Engineer: The target is the NETI motif-containing protein from Bacillales, possibly a single domain of it: MRKRKEKQSDQPLKKKFIVGDHETLTQCLERMKREGYTPVRRTEKPIFRETSKGPACIGSQCILEGRRMP

The starting antibody Fv, numbered sequentially along each chain, is: VH: EVQLQQSGPELVKPGASVKISCKASGYTFTSHLINWVKQSPEKSLEWIGEMLPSLEYVTYNQNFKAKATLTVDQSSSTAYMQLKSLTSEDSAVYYCAREGYDDDSDKFEGFDVWGTGTTVTVSS VL: DIQMTQSPASLSASVGATVTITCRTSENIENQLAWYQQRQGKSPQLLVYAASNLADGVPSRFSGSGSGTQYSLKINSLQSEDVARYYCQHGVSSTPTFGGGTQLEIK

The predicted pose of the binder on its target:
Amino acid sequence: MRKRKEKQSDQPLKKKFIVGDHETLTQCLERMKREGYTPVRRTEKPIFRETSKGPACIGSQCILEGRRMP
Amino acid sequence: EVQLQQSGPELVKPGASVKISCKASGYTFTSHLINWVKQSPEKSLEWIGEMLPSLEYVTYNQNFKAKATLTVDQSSSTAYMQLKSLTSEDSAVYYCAREGYDDDSDKFEGFDVWGTGTTVTVSS
Amino acid sequence: DIQMTQSPASLSASVGATVTITCRTSENIENQLAWYQQRQGKSPQLLVYAASNLADGVPSRFSGSGSGTQYSLKINSLQSEDVARYYCQHGVSSTPTFGGGTQLEIK
């Protein structure tokens, strides 16, 4: 029997991946898969800028959470 | 109150297809994974696959890739599973189940809410 | 795939007894284990997650323990409503699997 777990000893069980300014959602999913993660949650966090009328939403940041694959 | 209401029992002939619905209420449908589980008449439980509704991203158990198709309708907060090419071995109770989530934990949260179950009987 | 061996397959005990159901895994699952109760004719219900965390609304007479490849569900002060089938499940891989189940009866 060959070793079965030698490649994963220090990876966290869950990891957040921020969808970068220069990548699509699909590209981020592919990056997650290459790092050994499958997506389990999508979060959109609003980005605010302070204005004279208080905080105003200027966009959002997409965060994917991945679960470690074996 | 969080609930997963499944469609009613199905009596079908071999070779047919069936589509089971799982309507979610009481929470934000896109915030949790929906899992599907087969319970055989012998009471064994088999995981079929998971669906992340916010991405419509599906992961299948290899053993069910040719049998099951998982979809969602986000606007109605409803998950679906289609089973095709039915045989007597597909006769079972099928459950949808919500996977728990805690942002402060990297632990497996389990399936914290289960659907009402859908009995599929494949007659000869 | 991770093999899940649940024991015993069935057991019978008196009201007020303490019973233990075990789940052994072929690999270390890092405490990523859940326990479920399924009463006759009902859907399963989550009892324990992450090996030892009691789900909301579950009586404190239930507890989970274990680590690595061996896990247990303990029921103290067994009640008649605890007649059910119990399952363990791991959550460390992309193909979560269940134990074979344990049927609990009152004698």

All structures and binding outcomes here are computed, not measured.

What happens with heavy-chain L33F, L55I and S105G?

Analyst: Predicted binding is greatly reduced. In the starting design, L33 rests against target V40, L55 nestles against target L25, P39 and R42, and S105 only grazes target K14. The variant has no reliable placement, so its contacts are unknown. Reshaping either leucine may spoil the fit.

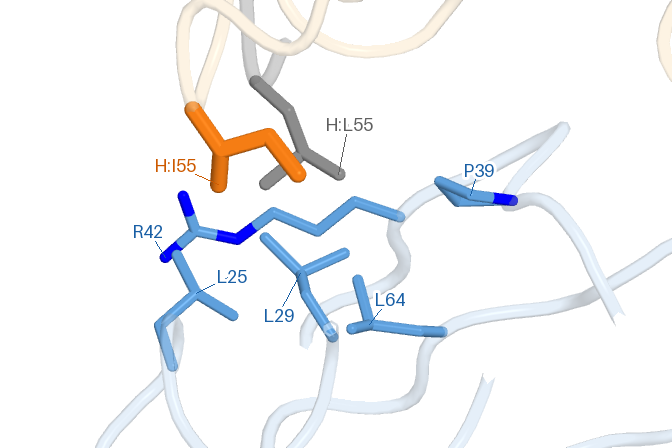
Heavy-chain L55I near target L25, P39 and R42, with the old side chain gray, the new one orange and target residues blue. Each close-up shows one of several predicted models, with close polar atoms joined by dashes; the text follows the consensus of the predictions, so the two can differ.

Engineer: And heavy-chain L33H with E50N?

Analyst: The pair is expected to reduce affinity sharply. Histidine puts a polar ring where leucine meets target V40, and asparagine lacks the charge behind E50's salt bridge to target R67. Either could matter, but no dependable pose emerges.

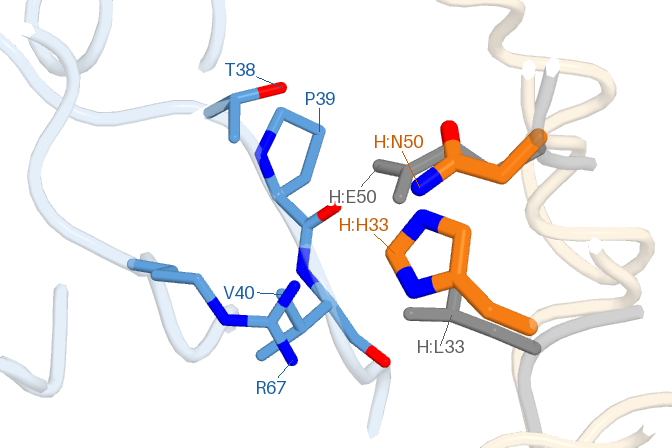
Heavy-chain L33H and E50N with target V40 and R67.

Engineer: How about heavy-chain L55F with light-chain E27G?

Analyst: Predicted binding drops a long way. The complex is too uncertain to read, but E27 has no consistent target contact to lose. Suspicion falls on the bulkier phenylalanine, which may not fit against target L25 and P39.

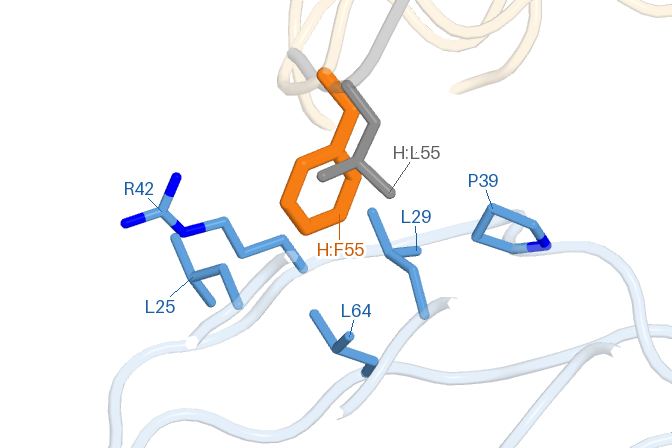
Heavy-chain L55F near target L25, P39 and R42.

Engineer: What do heavy-chain L33S and Y57I do?

Analyst: They are expected to reduce affinity greatly, and the docking becomes uncertain. Serine offers little to cover target V40, while isoleucine removes the ring lying against target L29 and P39. Lost nonpolar packing is a plausible cause.

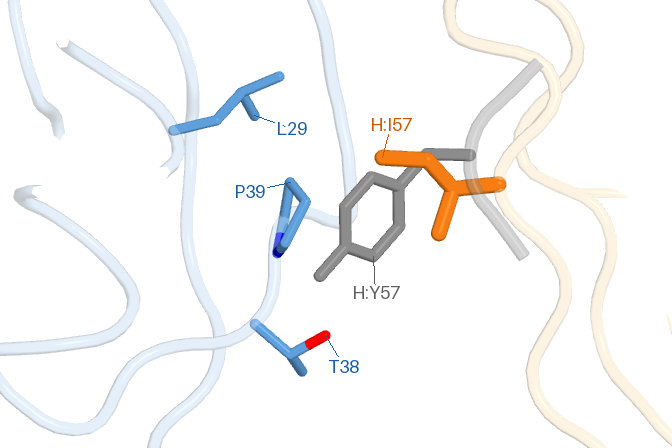
Heavy-chain Y57I with target L29, T38 and P39.

Engineer: And heavy-chain S31D with E109W?

Analyst: Predicted binding is essentially unchanged, so the starting design remains the incumbent. Position 31 keeps its hydrogen bond to target R41, which uses the binder's backbone and needs no particular side chain. Neither residue at 109 steadily engages the target. Heavy-chain Y101 loses its hydrogen bond to target E65, with no evident net cost.

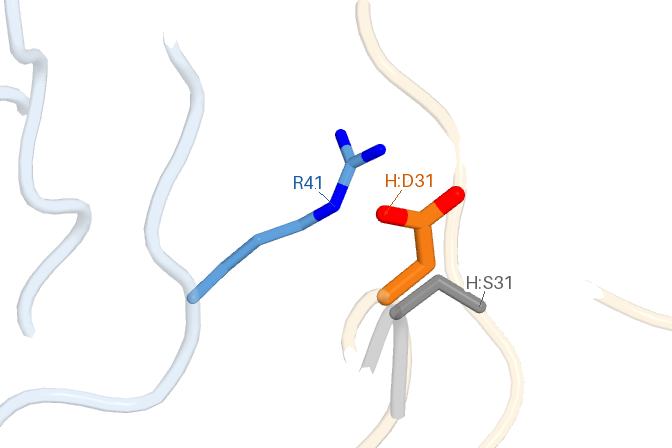
Heavy-chain S31D beside target R41.

Engineer: What about heavy-chain L33F with light-chain N28S?

Analyst: A large reduction in affinity is expected, with no credible pose. N28 makes no lasting target contact, so the likelier problem is an aromatic ring crowding the spot where leucine meets target V40.

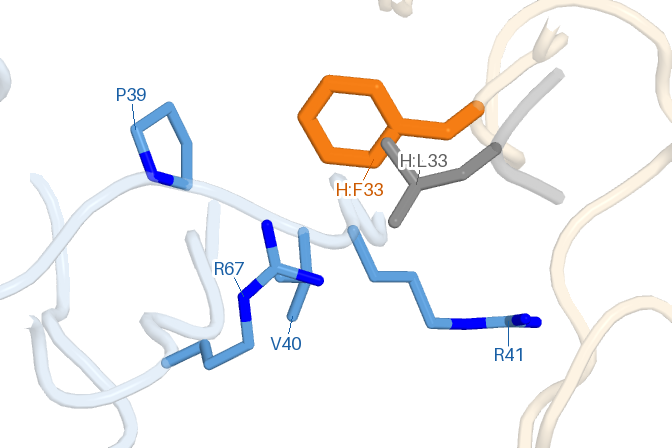
Heavy-chain L33F near target P39, V40, R41 and R67.

Engineer: Suppose heavy-chain L52Y and Y101D come with light-chain N28D?

Analyst: Predicted binding is much reduced. In the incumbent, L52 lies along target P39, V40 and R41, while Y101 leans on R41 and hydrogen-bonds to target E65. Tyrosine may be too large at 52, and aspartate could repel E65, but there is no trustworthy structure to confirm either.

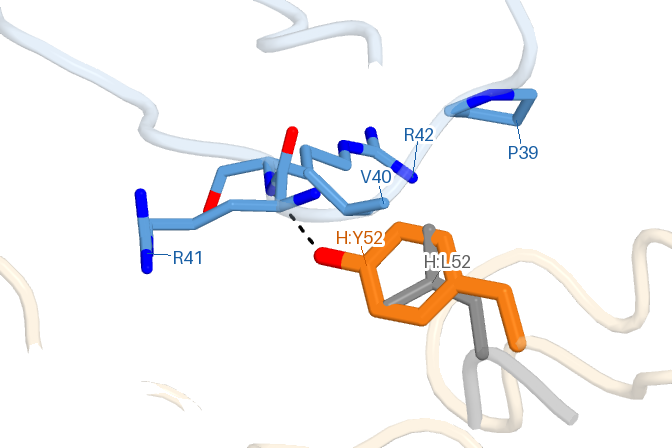
Heavy-chain L52Y with target P39, V40, R41 and R42.

Engineer: And heavy-chain L52Q with L55F?

Analyst: This variant is expected to reduce affinity severely. Both leucines, in CDR-H2, press on the patch around target P39. One turns polar and the other grows, which probably disrupts that packing, though the new arrangement is unresolved.

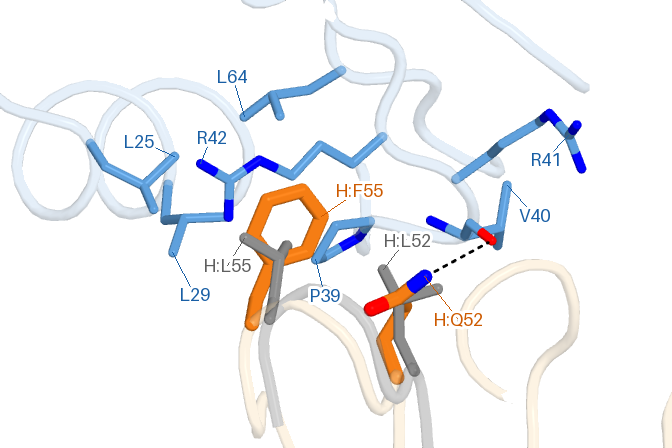
Heavy-chain L52Q and L55F around target L25, P39, V40 and R42.

Engineer: How do heavy-chain S31R and L55E fare?

Analyst: Predicted binding is reduced, and the pose is unreliable. Arginine brings positive charge near target R41. Glutamate might pair with target R42, but it also puts a charge beside nonpolar L25 and P39, where leucine seems better suited.

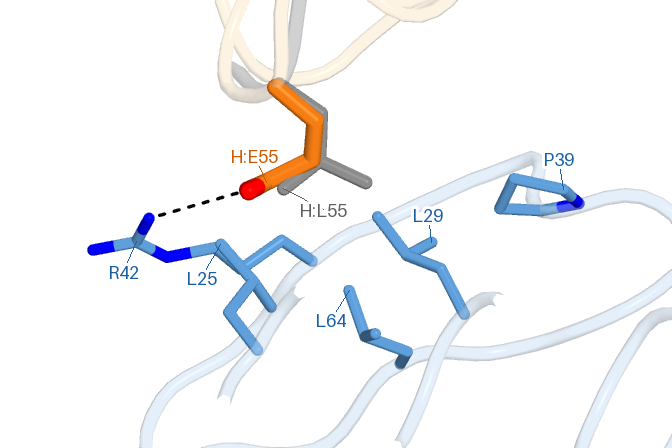
Heavy-chain L55E near target L25, P39 and R42.

Engineer: What about heavy-chain L33Q with L55Y?

Analyst: Expected affinity falls steeply, with no convincing placement. A polar amide replaces the leucine on target V40, and a large ring replaces the one on target L25 and P39. Both sites appear to prefer leucine, although neither edit is isolated.

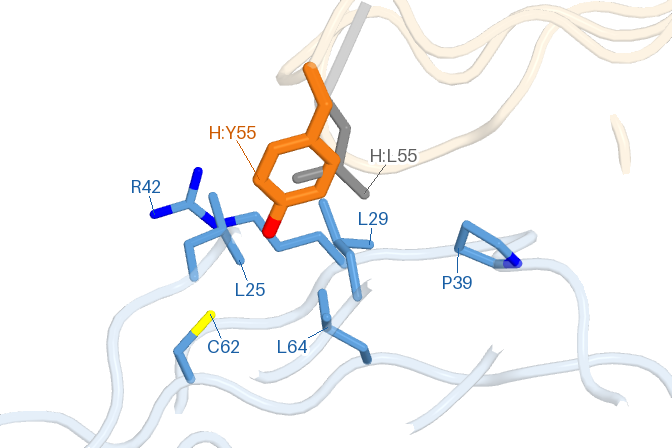
Heavy-chain L55Y with target L25, P39, R42 and L64.

Engineer: And heavy-chain Y101N with light-chain V92L?

Analyst: Predicted binding is improved, and this variant becomes the incumbent. N101, in CDR-H3, only brushes target R41 and lacks tyrosine's bond to E65. The longer L92, in CDR-L3, keeps a faint contact with target R68 and just reaches L13. These contacts don't readily explain the gain, but the tyrosine is evidently dispensable.

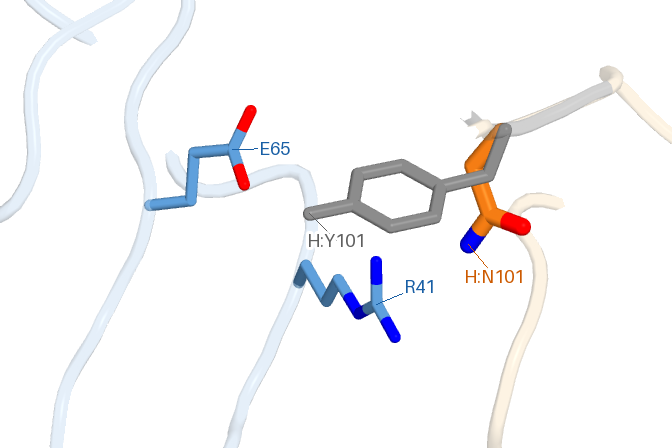
Heavy-chain Y101N with target R41 and E65.

Engineer: From there, what do heavy-chain S54H and F108G do?

Analyst: They are expected to reduce affinity substantially. H54 still lies against target R42 and hydrogen-bonds to its backbone, and G108 skims target L13 and K14. Heavy-chain E109 gains a salt bridge to K14, while heavy-chain D106 loses a hydrogen bond to K14's backbone. That hardly explains so large a loss. Perhaps F108, which has no steady target contact, supports the shape of CDR-H3.

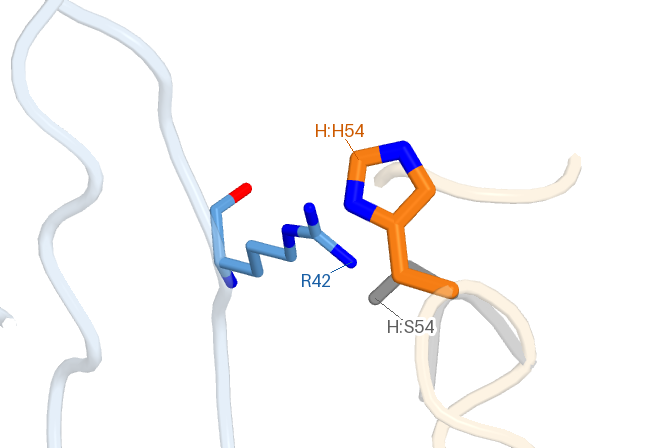
Heavy-chain S54H beside target R42.

Engineer: How about heavy-chain S105E with light-chain G91D?

Analyst: Predicted binding is reduced. D91 forms a salt bridge with target R67, which glycine only grazes. Position 105 stays marginal, still near target K14 but no longer touching E65. R67 already pairs with heavy-chain E50 and E99 in the starting design, so another acid may crowd the site.

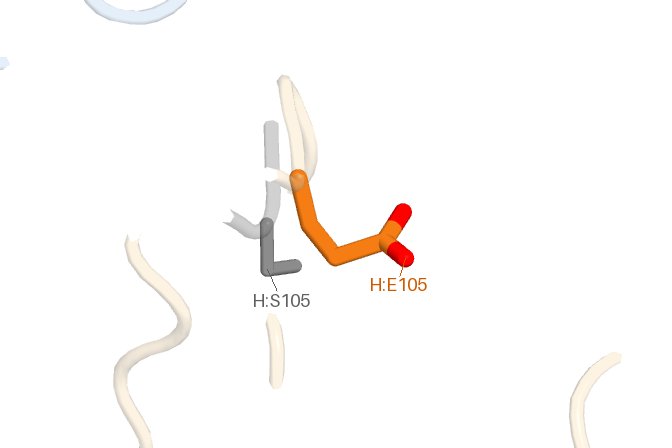
Close-up of heavy-chain S105E, with no target residue near enough to be drawn.

Engineer: And light-chain G91D with heavy-chain T59L?

Analyst: This pairing is also expected to reduce affinity. The bridge to target R67 reappears, position 59 still only brushes target T38, and heavy-chain D106 loses its bond to the backbone of target K14. G91D is common to both variants, suggesting that its cost outweighs the salt bridge.

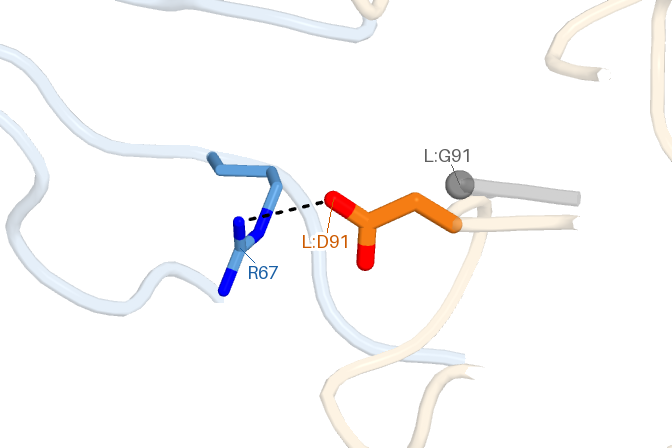
Light-chain G91D beside target R67.

Engineer: What happens with heavy-chain L52A, S54R and N101D?

Analyst: Predicted binding is far weaker, and no pose can be trusted. Alanine gives up most of the side chain covering target P39, V40 and R41, and arginine places a like charge by target R42. N101 has only a slight contact with R41 to lose, though aspartate adds charge there too.

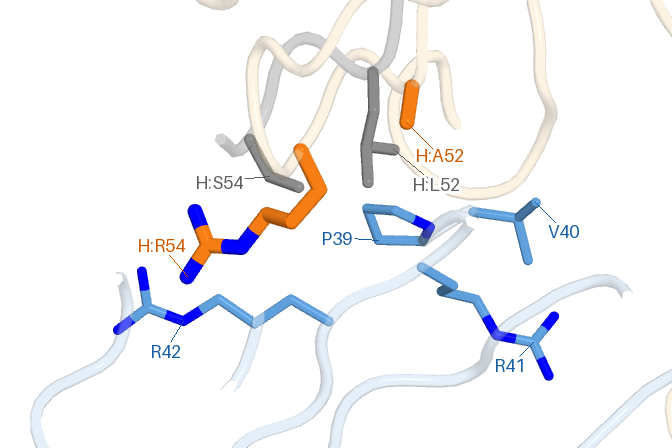
Heavy-chain L52A and S54R with target P39, V40, R41 and R42.

Engineer: And light-chain S93L with S94V?

Analyst: Affinity is expected to decline. S93 sits against target P70, whereas L93 only skims P70 and R68. V94 takes over the packing on P70, so the added nonpolar bulk seems to shift a contact without strengthening the interface.

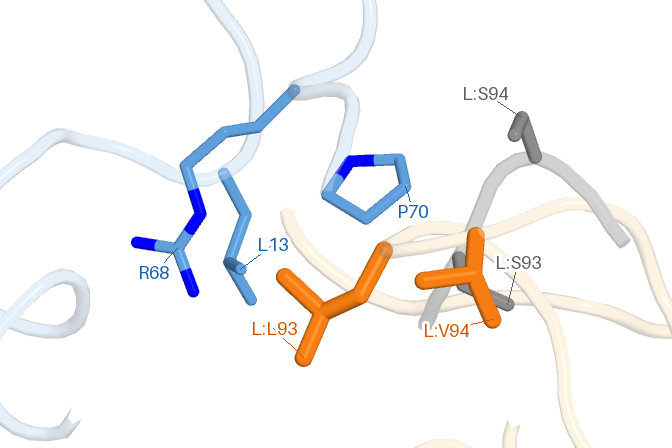
Light-chain S93L and S94V near target L13, R68 and P70.

Engineer: What about heavy-chain Y57F with light-chain P96F?

Analyst: These edits are expected to enhance affinity, giving a new incumbent. F57 keeps a ring on target P39 but no longer packs against L29. F96 lies against target R67, where proline has no steady contact, and aromatic rings are good partners for arginine. Light-chain S94 gains a hydrogen bond to R67, while heavy-chain D106 loses its bond to target K14's backbone. The new packing may drive the gain, but the edits aren't separated.

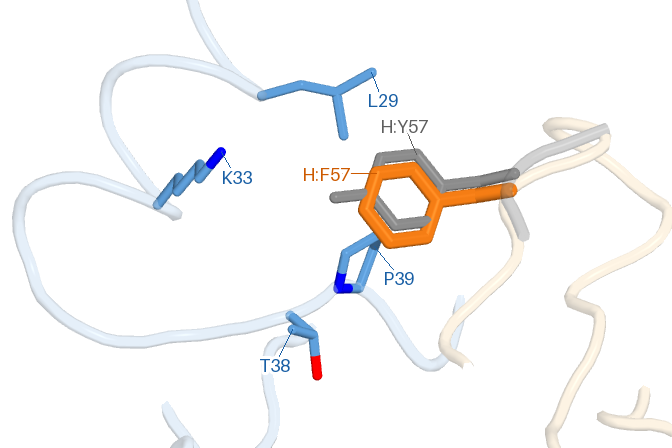
Heavy-chain Y57F with target L29, T38 and P39.

Engineer: And heavy-chain S31D and E109Q with light-chain S94A?

Analyst: Predicted binding is improved, and all three are kept. D31 lightly touches target R41, where serine has no steady contact in the incumbent, and Q109 stays uninvolved. A94 gives up hydrogen bonds to target T38 and R67 and just grazes P70. Heavy-chain D106 now packs against target L13 and K14, while heavy-chain K107 loses its backbone bond to K14. These trades don't clearly explain the gain, and S31D brings no improvement when paired earlier with E109W.

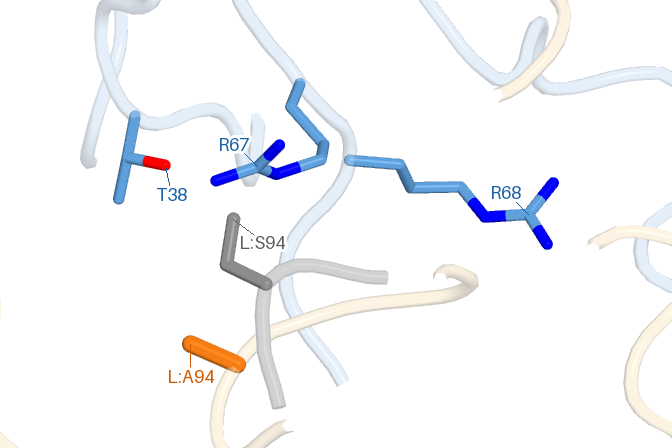
Light-chain S94A with target T38, R67 and R68.

Engineer: Which design is best overall?

Analyst: That last variant, carrying heavy-chain S31D, Y57F, Y101N and E109Q and light-chain V92L, S94A and P96F. Its predicted binding is greatly improved over the start, with moderate confidence in the modelled interface. Its sequence is: VH: EVQLQQSGPELVKPGASVKISCKASGYTFTDHLINWVKQSPEKSLEWIGEMLPSLEFVTYNQNFKAKATLTVDQSSSTAYMQLKSLTSEDSAVYYCAREGNDDDSDKFQGFDVWGTGTTVTVSS VL: DIQMTQSPASLSASVGATVTITCRTSENIENQLAWYQQRQGKSPQLLVYAASNLADGVPSRFSGSGSGTQYSLKINSLQSEDVARYYCQHGLSATFTFGGGTQLEIK

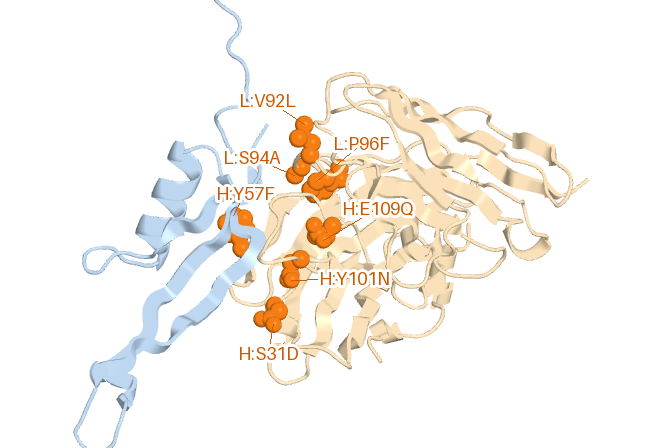
The final complex, with the target pale blue, the binder pale orange and side chains that differ from the start as orange spheres.

Engineer: So what does this target want from a binder?

Analyst: The predictions favor heavy-chain leucines at 33, 52 and 55, covering target L25 and the P39 to R42 strand. Beside them, they favor a small serine at 54 against R42 and an aromatic ring at 57 on P39.

The target's arginines take acidic partners in the best model: heavy-chain E50 and E99 for R67, heavy-chain D103 for R41, and light-chain E30 for R68. Light-chain F96 adds a ring against R67, and a compact heavy-chain N101 rests on R41. Target L13 meets light-chain Q32 and heavy-chain D106, which also covers K14, and target P70 meets light-chain S93.

The predictions disfavor replacing those three leucines, adding an acid at light-chain 91, enlarging light-chain 93 and 94 together, or combining histidine at heavy-chain 54 with glycine at 108. Every variant combines edits, so each single-position preference is an inference, but preserving the nonpolar fit appears to matter more than adding salt bridges.